Substitutions in an antibody against Tha p 1

The target is Tha p 1, an allergen of the pine processionary moth, Thaumetopoea pityocampa. Its site is a highly charged patch of helices and neighbouring loops, faced here by an antibody Fv. All structures and binding effects described below are computed, and none is measured.

Target sequence: GETYSDKYDTIDVNEVLQSERLLKGYVECLLDKGRCTPDGKELKDTLPDALEHECSKCTEKQKSGADTVIRHLVNKRPELWKELAVKYDPENIYQERYKDRLESVKEH

Starting antibody: VH: QVQLVQSGAEVKKPGSSVKVSCKASGYTFTGYKIHWVRQAPGQGLEWMGEILFGSGSTDYNQRFKGRVTITADESTSTAYMELSSLRSEDTAVYYCARDDDDNPYIIAIWGQGTLVTVSS VL: DIVMTQTPLSLSVTPGQPASISCRSSQSLQLSRGRVLLHWYLQKPGQSPQLLIYEGSNRASGVPDRFSGSGSGTDFTLKISRVEAEDVGVYYCMQSFDLPITFGQGTKLEIK

This is the structural model for those sequences.
Amino acid sequence: GETYSDKYDTIDVNEVLQSERLLKGYVECLLDKGRCTPDGKELKDTLPDALEHECSKCTEKQKSGADTVIRHLVNKRPELWKELAVKYDPENIYQERYKDRLESVKEH
Amino acid sequence: QVQLVQSGAEVKKPGSSVKVSCKASGYTFTGYKIHWVRQAPGQGLEWMGEILFGSGSTDYNQRFKGRVTITADESTSTAYMELSSLRSEDTAVYYCARDDDDNPYIIAIWGQGTLVTVSS
Amino acid sequence: DIVMTQTPLSLSVTPGQPASISCRSSQSLQLSRGRVLLHWYLQKPGQSPQLLIYEGSNRASGVPDRFSGSGSGTDFTLKISRVEAEDVGVYYCMQSFDLPITFGQGTKLEIK
């Protein structure tokens, strides 16, 4: 089927996770609180559609990258995860929809 | 055209505090990070901390933990840095600086600096 | 903290000759696709620092093309192809990869 352009593939997930400062910068961009790099703005513009459609337009690389970032946010930066959820999932629709997956990424 | 204008030089006694201001000329800081960097006489540059204007989120260099407070006043488009328990080693020029329009990881524009002299 | 080490700390150059300044970081500043979070600043006598090169090799607005930056990983270089009198000052590298933001010790460039 139709997929998002490979512009998302320009954001290297490993790069973002190597630096808490980089991660915080992307999160601040997504929250409309800070400046966006060009790739951060592209992510911001397409994220609502990806959430609404269960990433059906995402490439496999984009899905795998999203999983890796979500795992990090949930386990290491839960406050950032909560801020993003308030903005992009205020009615808790997507978190309920993905409940089992989110639980599987949590660490004990 | 785009300028950061800082408050004037100060002379302080040991043990006191100083509060330096940094004002946007003709625009607001909303959505920009404002950094504070100091330079002791004849020495290099030392990053003190940053504030995200609008949200109020701050990050500090741990070397100054407990002595530095960075704040912002949205209504005047002004950022502040307050350094407490001053010592002679705190004599320095204090700079504010702003990140880039399109990249929060680049410090792009610097204020003129504020000399703070700490002497008994 | 990421330690930034500049060499040399002082440089005396005949006008018209090239200059080269090295900056090394205690950990990699390398991002994908050649991107690095290493920047160069010039502080002219009596002035505030000014951005010269960002992200390793990109010249800031208004910076002459005789300035160039290169490097990757932990090893970075600023080059001036033909030094002019107006280039006098202290050059600093800066990393913005992680907090705290840190600068090199500075390299003082003088004309001899």
């Amino acid at each position: 089927g139709e997929t998002y352009s490979d512009k998302y593939d320009t954001i290297d997930v490993n790069e973002v996770l190597q630096s808490e400062r980089l991660l915080k910068g992307y999160v601040e961009c997504l929250l409309d609180k800070g400046r966006c790099t060009p790739d951060g703005k592209e992510l911001k513009d397409t994220l609502p559609d990806a959430l609404e459609h269960e990433c059906s337009k995402c490439t496999e690389k984009q899905k795998s990258g999203a999983d890796t970032v979500i795992r990090h946010l949930v386990n290491k930066r839960p406050e950032l995860w909560k801020e993003l959820a308030v903005k992009y999932d205020p009615e808790n629709i997507y978190q309920e929809r993905y409940k089992d997956r989110l639980e599987s990424v949590k660490e004990h | 055209q785009v300028q950061l204008v800082q408050s004037g030089a100060e002379v302080k006694k040991p043990g006191s505090s100083v509060k330096v201001s940094c004002k946007a000329s003709g625009y607001t800081f909303t959505g920009y990070k404002i950094h504070w960097v100091r330079q002791a006489p004849g020495q290099g540059l030392e990053w003190m901390g940053e504030i995200l204007f609008g949200s109020g989120s701050t990050d500090y260099n741990q070397r100054f933990k407990g002595r530095v407070t960075i704040t912002a006043d949205e209504s005047t488009s002004t950022a502040y840095m307050e350094l407490s328990s001053l010592r002679s080693e705190d004599t320095a020029v204090y700079y504010c600086a702003r990140d880039d329009d399109d990249n929060p990881y680049i410090i792009a524009i610097w204020g003129q600096g504020t000399l703070v002299t700490v002497s008994s | 903290d990421i330690v930034m080490t500049q060499t040399p700390l002082s440089l005396s150059v005949t006008p018209g000759q090239p200059a080269s300044i090295s900056c090394r970081s205690s950990q990699s500043l390398q991002l994908s696709r050649g991107r690095v979070l290493l920047h160069w600043y010039l502080q002219k006598p009596g002035q505030s620092p000014q951005l010269l090169i960002y992200e390793g090799s990109n010249r800031a607005s208004g910076v002459p093309d005789r300035f160039s930056g290169s490097g990757s990983g932990t090893d970075f270089t600023l080059k001036i192809s033909r030094v002019e009198a107006e280039d006098v000052g202290v050059y600093y590298c800066m990393q913005s990869f992680d907090l705290p933001i840190t600068f090199g010790q500075g390299t003082k460039l003088e004309i001899k």

Numbering runs sequentially along each chain. Antibody residues are marked heavy or light, and all others belong to the target. The helices present Glu15, Arg21, Leu22, Lys24 and Glu28, while the loops present Thr10, Ile11, Ser19, Lys33, Arg35 and Thr37. Each mutant is built on and compared with the template, the best design so far, which is initially the starting antibody.

The first mutant has leucine in place of both heavy Gly31, whose backbone hydrogen-bonds to target Arg35, and heavy Gly54, which has no stable contact. From what the model says, the pair likely diminishes binding slightly. Heavy Leu54 rests against target Lys33, but heavy Leu52 loses its packing and heavy Lys33 its salt bridge to Glu28. The added bulk may displace useful contacts, and the template stays.

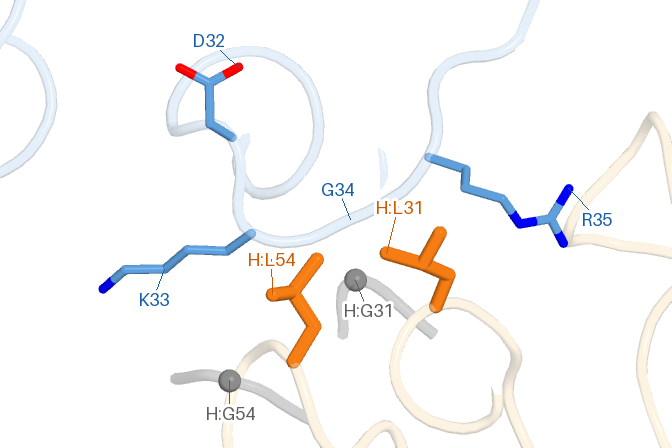
Leucine in place of heavy Gly31 and Gly54, near target Lys33 and Arg35, with old side chains gray, new ones orange and target residues blue. The close-ups each come from a single predicted structure, whose polar contacts are dashed; only those that persist from model to model count as bonds in the text.

Next comes methionine in place of heavy Asn103, which grazes Cys36 and Thr37, with lysine in place of light Ser32, which hydrogen-bonds to Glu15. Predicted binding after these substitutions is unchanged, tentatively. The lysine forms a salt bridge to Asp9 but loses the side-chain bond to Glu15 and approaches the positive Lys61, so benefits and costs may cancel.

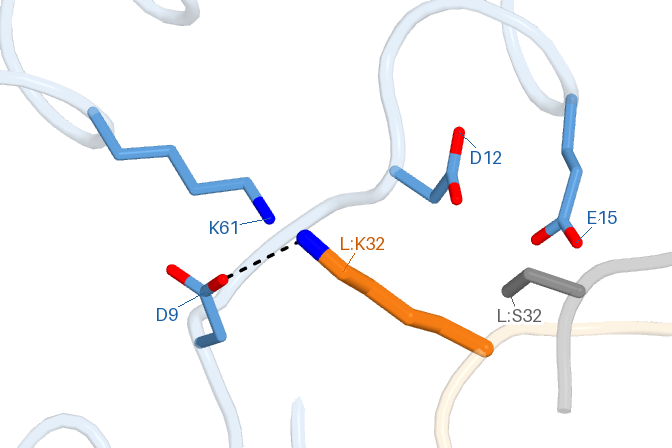
Lysine in place of light Ser32, among target Asp9, Asp12, Glu15 and Lys61.

Heavy Asp59 forms a salt bridge with Lys24, and light Arg33 lies against Thr10. With glutamine in place of the former and threonine in place of the latter, the modelled outcome against the template is a wash. The salt bridge disappears and the threonine meets Ile11, which suggests that this charge pair is dispensable.

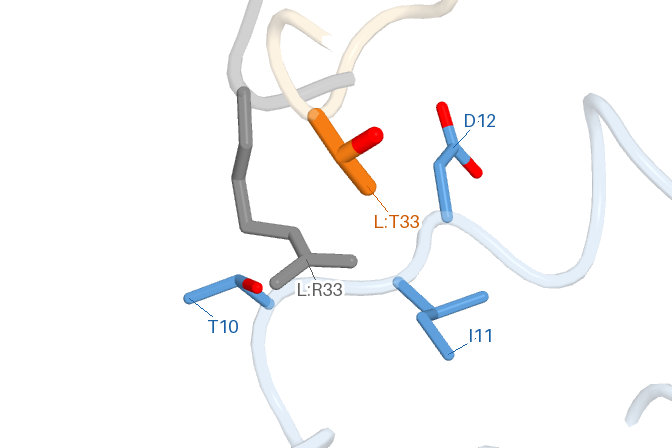
Threonine in place of light Arg33, beside target Thr10, Ile11 and Asp12.

In CDR-L3, leucine goes in place of light Phe97, which touches Ser19, and tyrosine in place of light Leu99, which touches Arg21. Here is the call: predicted binding is slightly up. Light Leu97 keeps the backbone bond to Ser19 and also reaches Leu22, while light Tyr99 lies against Arg21. Leucine suits a hydrophobic neighbour and an aromatic ring suits arginine's flat charged group, so either could help. This mutant becomes the template.

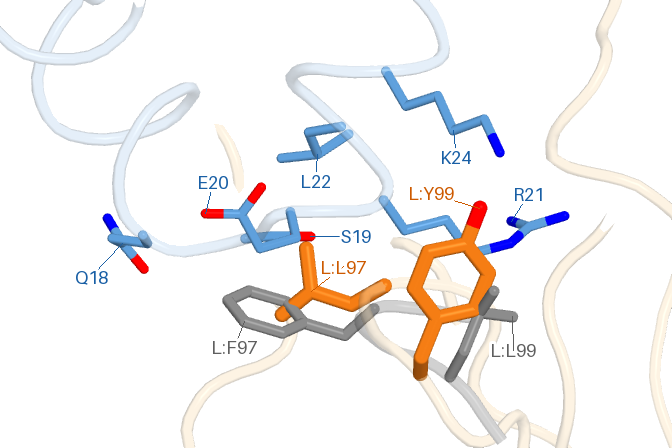
Leucine in place of light Phe97 and tyrosine in place of light Leu99, by target Ser19, Arg21 and Leu22.

Heavy Lys33 pairs with Glu28 but sits near the positive Arg21. A mutant puts tyrosine in its place, and asparagine in place of light Arg33, next to Thr10. By the model's account, this likely has no effect on binding. The tyrosine leans on Lys24, and the asparagine covers Thr10 and Ile11. Removing an attraction and a repulsion together may be an even trade.

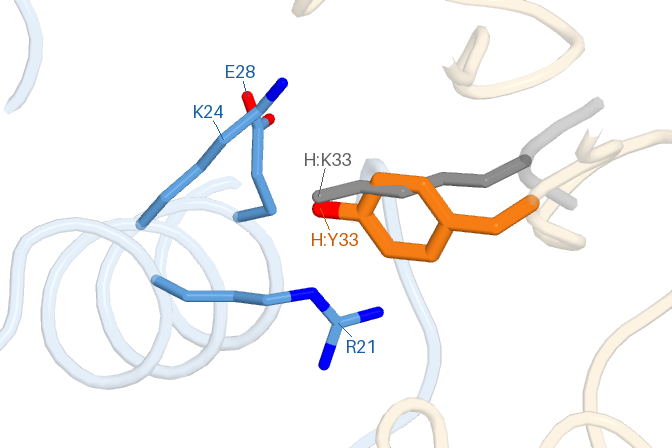
Tyrosine in place of heavy Lys33, facing target Arg21, Lys24 and Glu28.

Now take leucine in place of both heavy Ile34, which has no lasting contact, and light Ile101, which touches Arg21. Computed binding afterwards is tentatively unchanged. Light Leu101 still touches Arg21 and heavy Leu34 stays uninvolved, as might be expected when size and hydrophobicity are preserved.

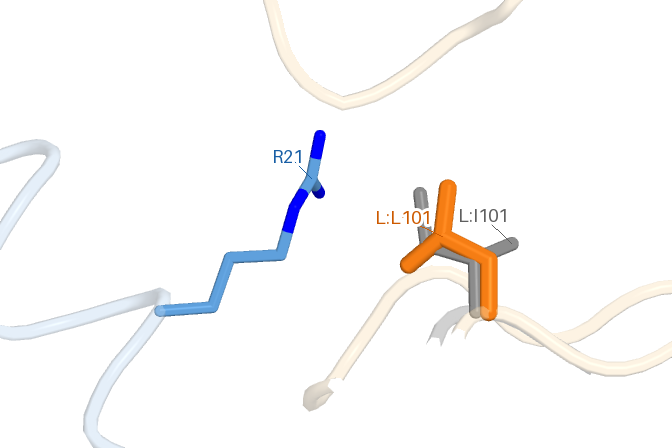
Leucine in place of light Ile101, beside target Arg21.

Another mutant has alanine in place of heavy Leu52, which covers target Glu28 and Lys33, and lysine in place of light Leu31, which covers Glu15 and Leu22. Relative to the template, the predicted outcome is a wash. The alanine loses contact, whereas the lysine hydrogen-bonds to Tyr26 and forms a salt bridge with Asp39. New polar contacts may offset lost packing.

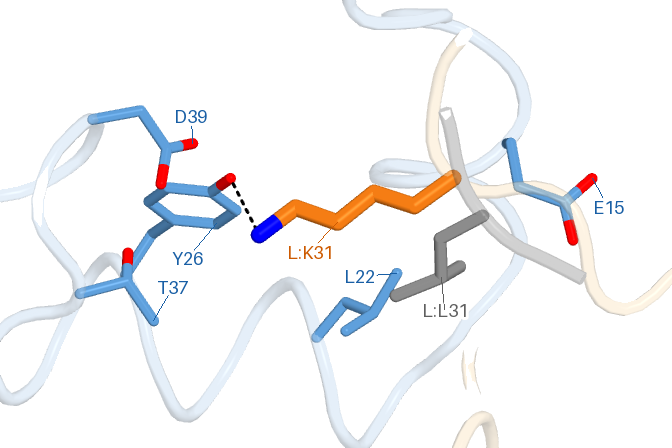
Lysine in place of light Leu31, among target Glu15, Leu22, Tyr26 and Asp39.

Consider tyrosine in place of heavy Pro104, against target Arg35, with phenylalanine in place of light Ile101, against Arg21. The model's call is that binding is down. The tyrosine adds contacts with Cys36 and Thr37, and the phenylalanine still meets Arg21, but heavy Glu50 loses its salt bridge there. That bridge also vanishes in neutral mutants, so the contacts do not clearly explain the decline.

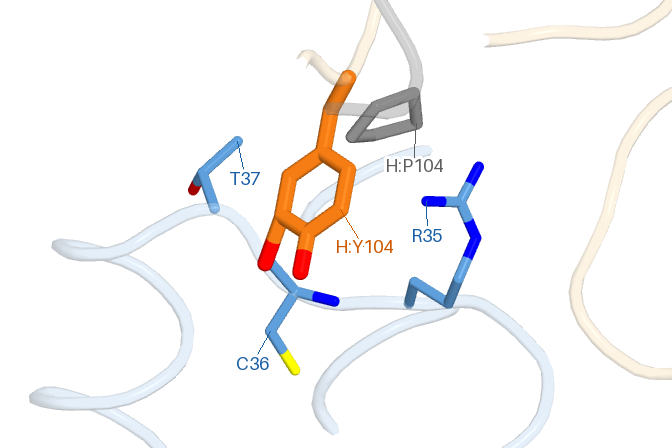
Tyrosine in place of heavy Pro104, near target Arg35, Cys36 and Thr37, with the old antibody overlaid on the new pose.

Phenylalanine then goes in place of heavy Tyr32, which touches and hydrogen-bonds to target Arg35, and asparagine in place of light Ser96, whose backbone bonds to Arg21. According to the model, these substitutions likely have no effect on binding. The phenylalanine keeps the packing without the hydrogen bond, and the asparagine adds packing against Arg21, perhaps in compensation.

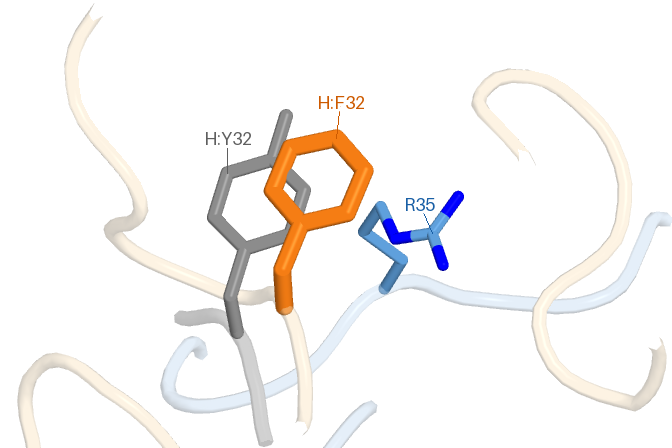
Phenylalanine in place of heavy Tyr32, beside target Arg35.

Tyrosine in place of heavy Lys33, the partner of Glu28, returns alongside leucine in place of light Tyr99, which lies against Arg21. Predicted binding after this pair is greatly reduced. Heavy Tyr33 again meets Lys24, which loses contacts with heavy Ser57 and heavy Asp59, while light Leu99 still touches Arg21. Because the same heavy substitution is tolerated in the earlier mutant, losing the ring at light 99 is the likelier cause, although light Asn33 could be masking a cost there.

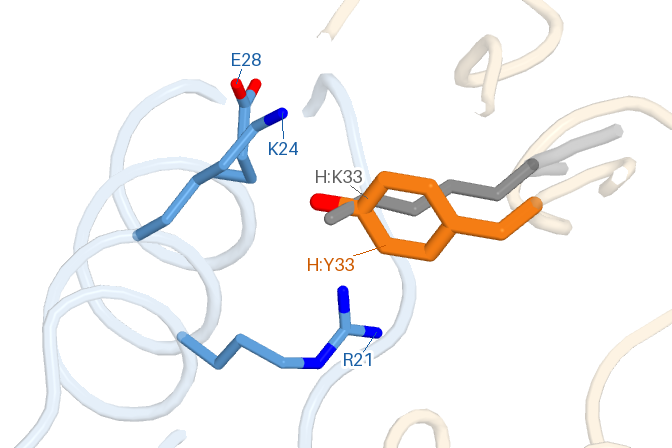
Tyrosine in place of heavy Lys33, with target Arg21, Lys24 and Glu28.

In CDR-H3, heavy Asp101 skims target Arg35 and heavy Pro104 rests on it. With tryptophan in place of each, the computed outcome against the template is a wash. Heavy Trp101 engages target Arg35, and heavy Trp104 spreads over Arg21, Leu22, Gly25 and Thr37. Heavy Tyr105 lets go of Leu22, however, so one ring may simply take over another's job.

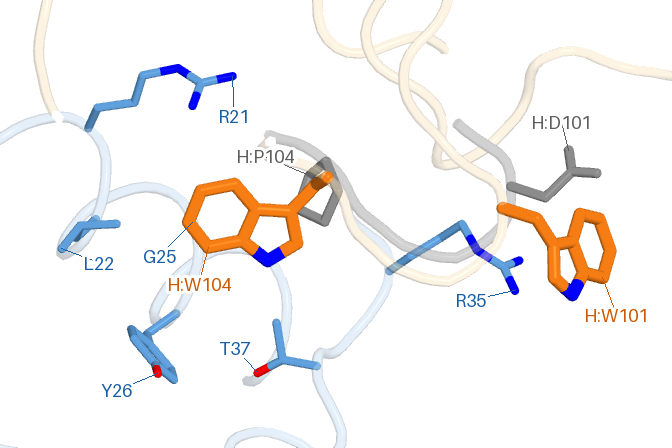
Tryptophan in place of heavy Asp101 and Pro104, near target Arg21, Leu22, Arg35 and Thr37.

Tryptophan in place of heavy Asp101, at the edge of target Arg35, is also paired with tryptophan in place of heavy Ser57, which hydrogen-bonds to Lys24. Here the call is that predicted binding is flat. Heavy Trp57 trades that bond for packing across target Lys24, Glu28, Leu31, Lys33 and Leu80. Covering charged residues carries a desolvation cost, which may absorb the benefit.

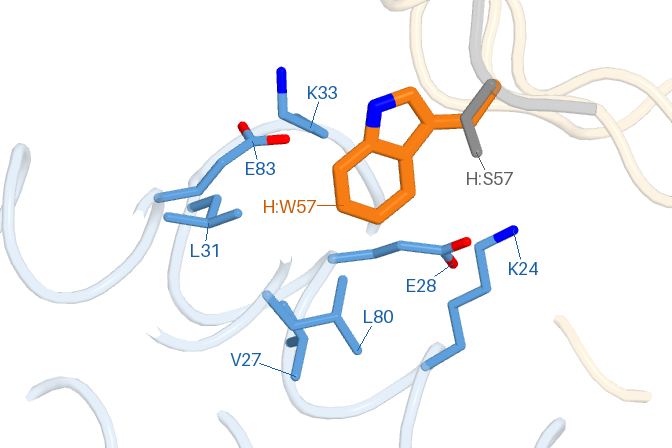
Tryptophan in place of heavy Ser57, among target Lys24, Glu28, Leu31, Lys33 and Leu80.

The next mutant has aspartate in place of heavy Leu52, against target Glu28 and Lys33, and tyrosine in place of light Arg35, which brushes Tyr26, Thr37 and Asp39. From what the model says, this likely leaves binding as it is. The tyrosine finds no stable partner, the aspartate sits near the negative Glu28, and heavy Lys33 loses its salt bridge. New hydrogen bonds from heavy Ser55 may make up the difference.

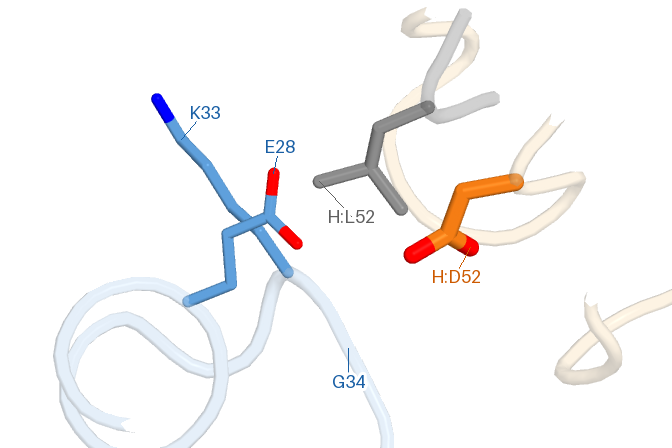
Aspartate in place of heavy Leu52, by target Glu28, Lys33 and Gly34.

Heavy Thr58 and heavy Asp100 only graze target Lys24 and Arg35, respectively. With aspartate in place of the threonine and glutamate in place of the aspartate, modelled binding is unchanged, tentatively. Both contacts remain marginal, so the acids probably sit too loosely to profit from the nearby positive charges.

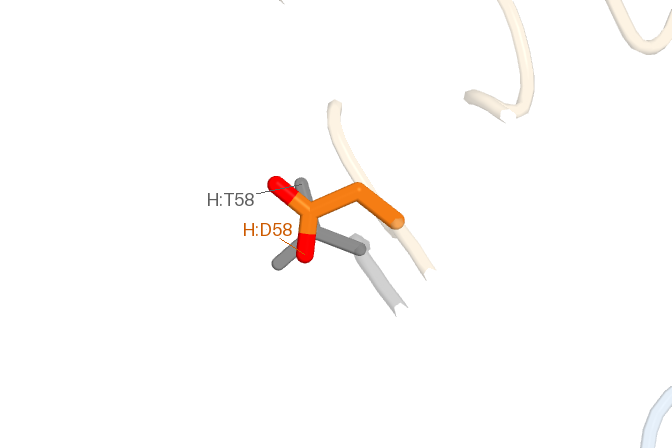
Aspartate in place of heavy Thr58, with no target residue near enough to show.

Glutamine now goes in place of light Arg35, on the fringe of Tyr26, Thr37 and Asp39, and asparagine in place of light Ser96, backbone-bonded to Arg21. With the template as the point of comparison, the predicted outcome is a gain. The glutamine has no lasting contact and the asparagine keeps the backbone bond, so the contacts offer little explanation. The same asparagine, and tyrosine at light 35, each appear in neutral pairs, leaving the credit with this combination. It becomes the template.

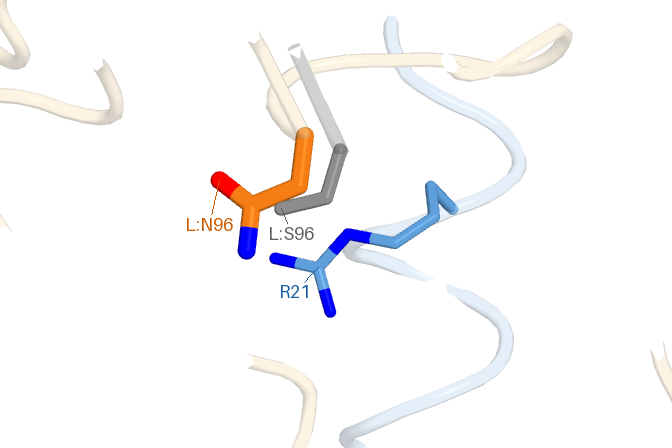
Asparagine in place of light Ser96, beside target Arg21.

In this template, heavy Tyr105 touches Arg21 and Gly25 and hydrogen-bonds to Glu28. Methionine goes in its place, with isoleucine in place of light Val36, which has no stable contact. The computed call is that binding is flat. The methionine only skims the target and the isoleucine stays uninvolved, but a new salt bridge from heavy Asp99 to target Arg35 may compensate.

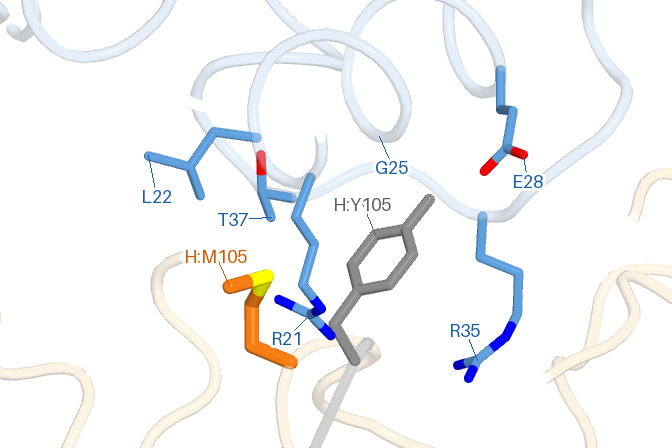
Methionine in place of heavy Tyr105, near target Arg21, Leu22, Gly25 and Glu28.

Another mutant has isoleucine in place of heavy Pro104, against target Arg35, and asparagine in place of light Arg33, which now touches Ile11 and pairs with Asp39. The model says this likely enhances binding slightly. The isoleucine spans target Arg35 and Thr37, while the asparagine gives up the salt bridge and covers Thr10 and Ile11. Like-charge encounters with Lys24 and Glu20 also disappear. A closer fit may be responsible, though neither substitution is tested alone. Both are kept.

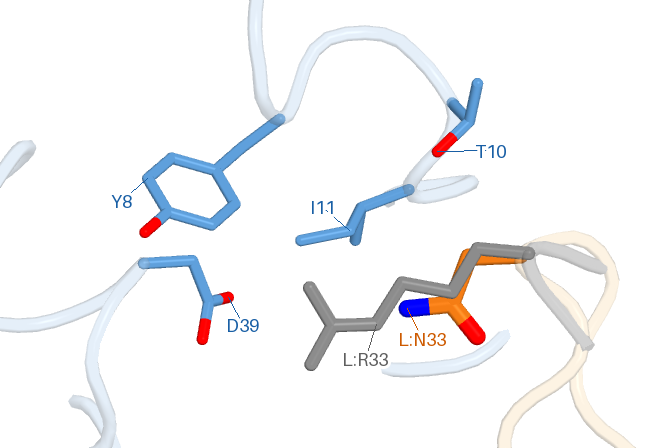
Asparagine in place of light Arg33, among target Tyr8, Thr10, Ile11 and Asp39.

That mutant is the best overall and is predicted to bind far better than the start, with a confidently modelled interface. It carries heavy Ile104 and, in the light chain, Asn33, Gln35, Asn96, Leu97 and Tyr99.

Final antibody: VH: QVQLVQSGAEVKKPGSSVKVSCKASGYTFTGYKIHWVRQAPGQGLEWMGEILFGSGSTDYNQRFKGRVTITADESTSTAYMELSSLRSEDTAVYYCARDDDDNIYIIAIWGQGTLVTVSS VL: DIVMTQTPLSLSVTPGQPASISCRSSQSLQLSNGQVLLHWYLQKPGQSPQLLIYEGSNRASGVPDRFSGSGSGTDFTLKISRVEAEDVGVYYCMQNLDYPITFGQGTKLEIK

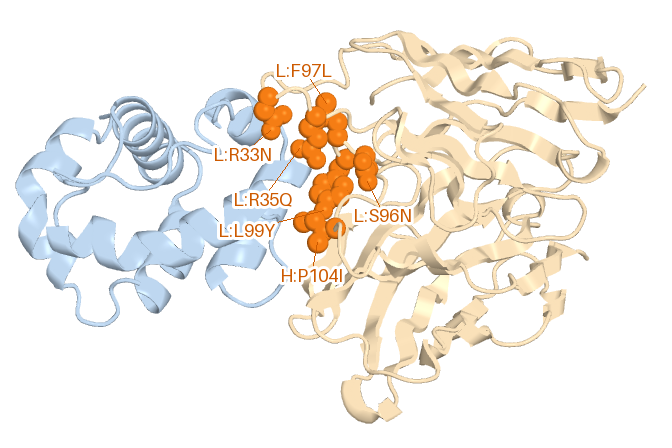
The whole final complex, with the target pale blue, the antibody pale orange and side chains that differ from the start as orange spheres.

The predictions favor a binder that surrounds target Arg21 and Arg35. Around Arg21 and its neighbours, they favor an aromatic ring at light 99, leucine at light 97 against Leu22, and hydrogen bonds from light Asn96 and light Asp98, accompanied by neutral glutamine at light 35. Around target Arg35, they favor a ring at heavy 32, an acid at heavy 99 and a medium-sized hydrophobic residue at heavy 104, the last in combination with asparagine at light 33. Heavy Lys33 and heavy Asp59 supply opposite charges for Glu28 and Lys24, although each appears replaceable in some settings.

The combinations to avoid, by these predictions, are leucines at heavy 31 and 54, aromatic rings at both heavy 104 and light 101, and above all the loss of light Tyr99 together with heavy Lys33. Extra tryptophan surface and additional charges bring no predicted gain in the pairs tried, so a new contact is worth judging together with whatever it displaces.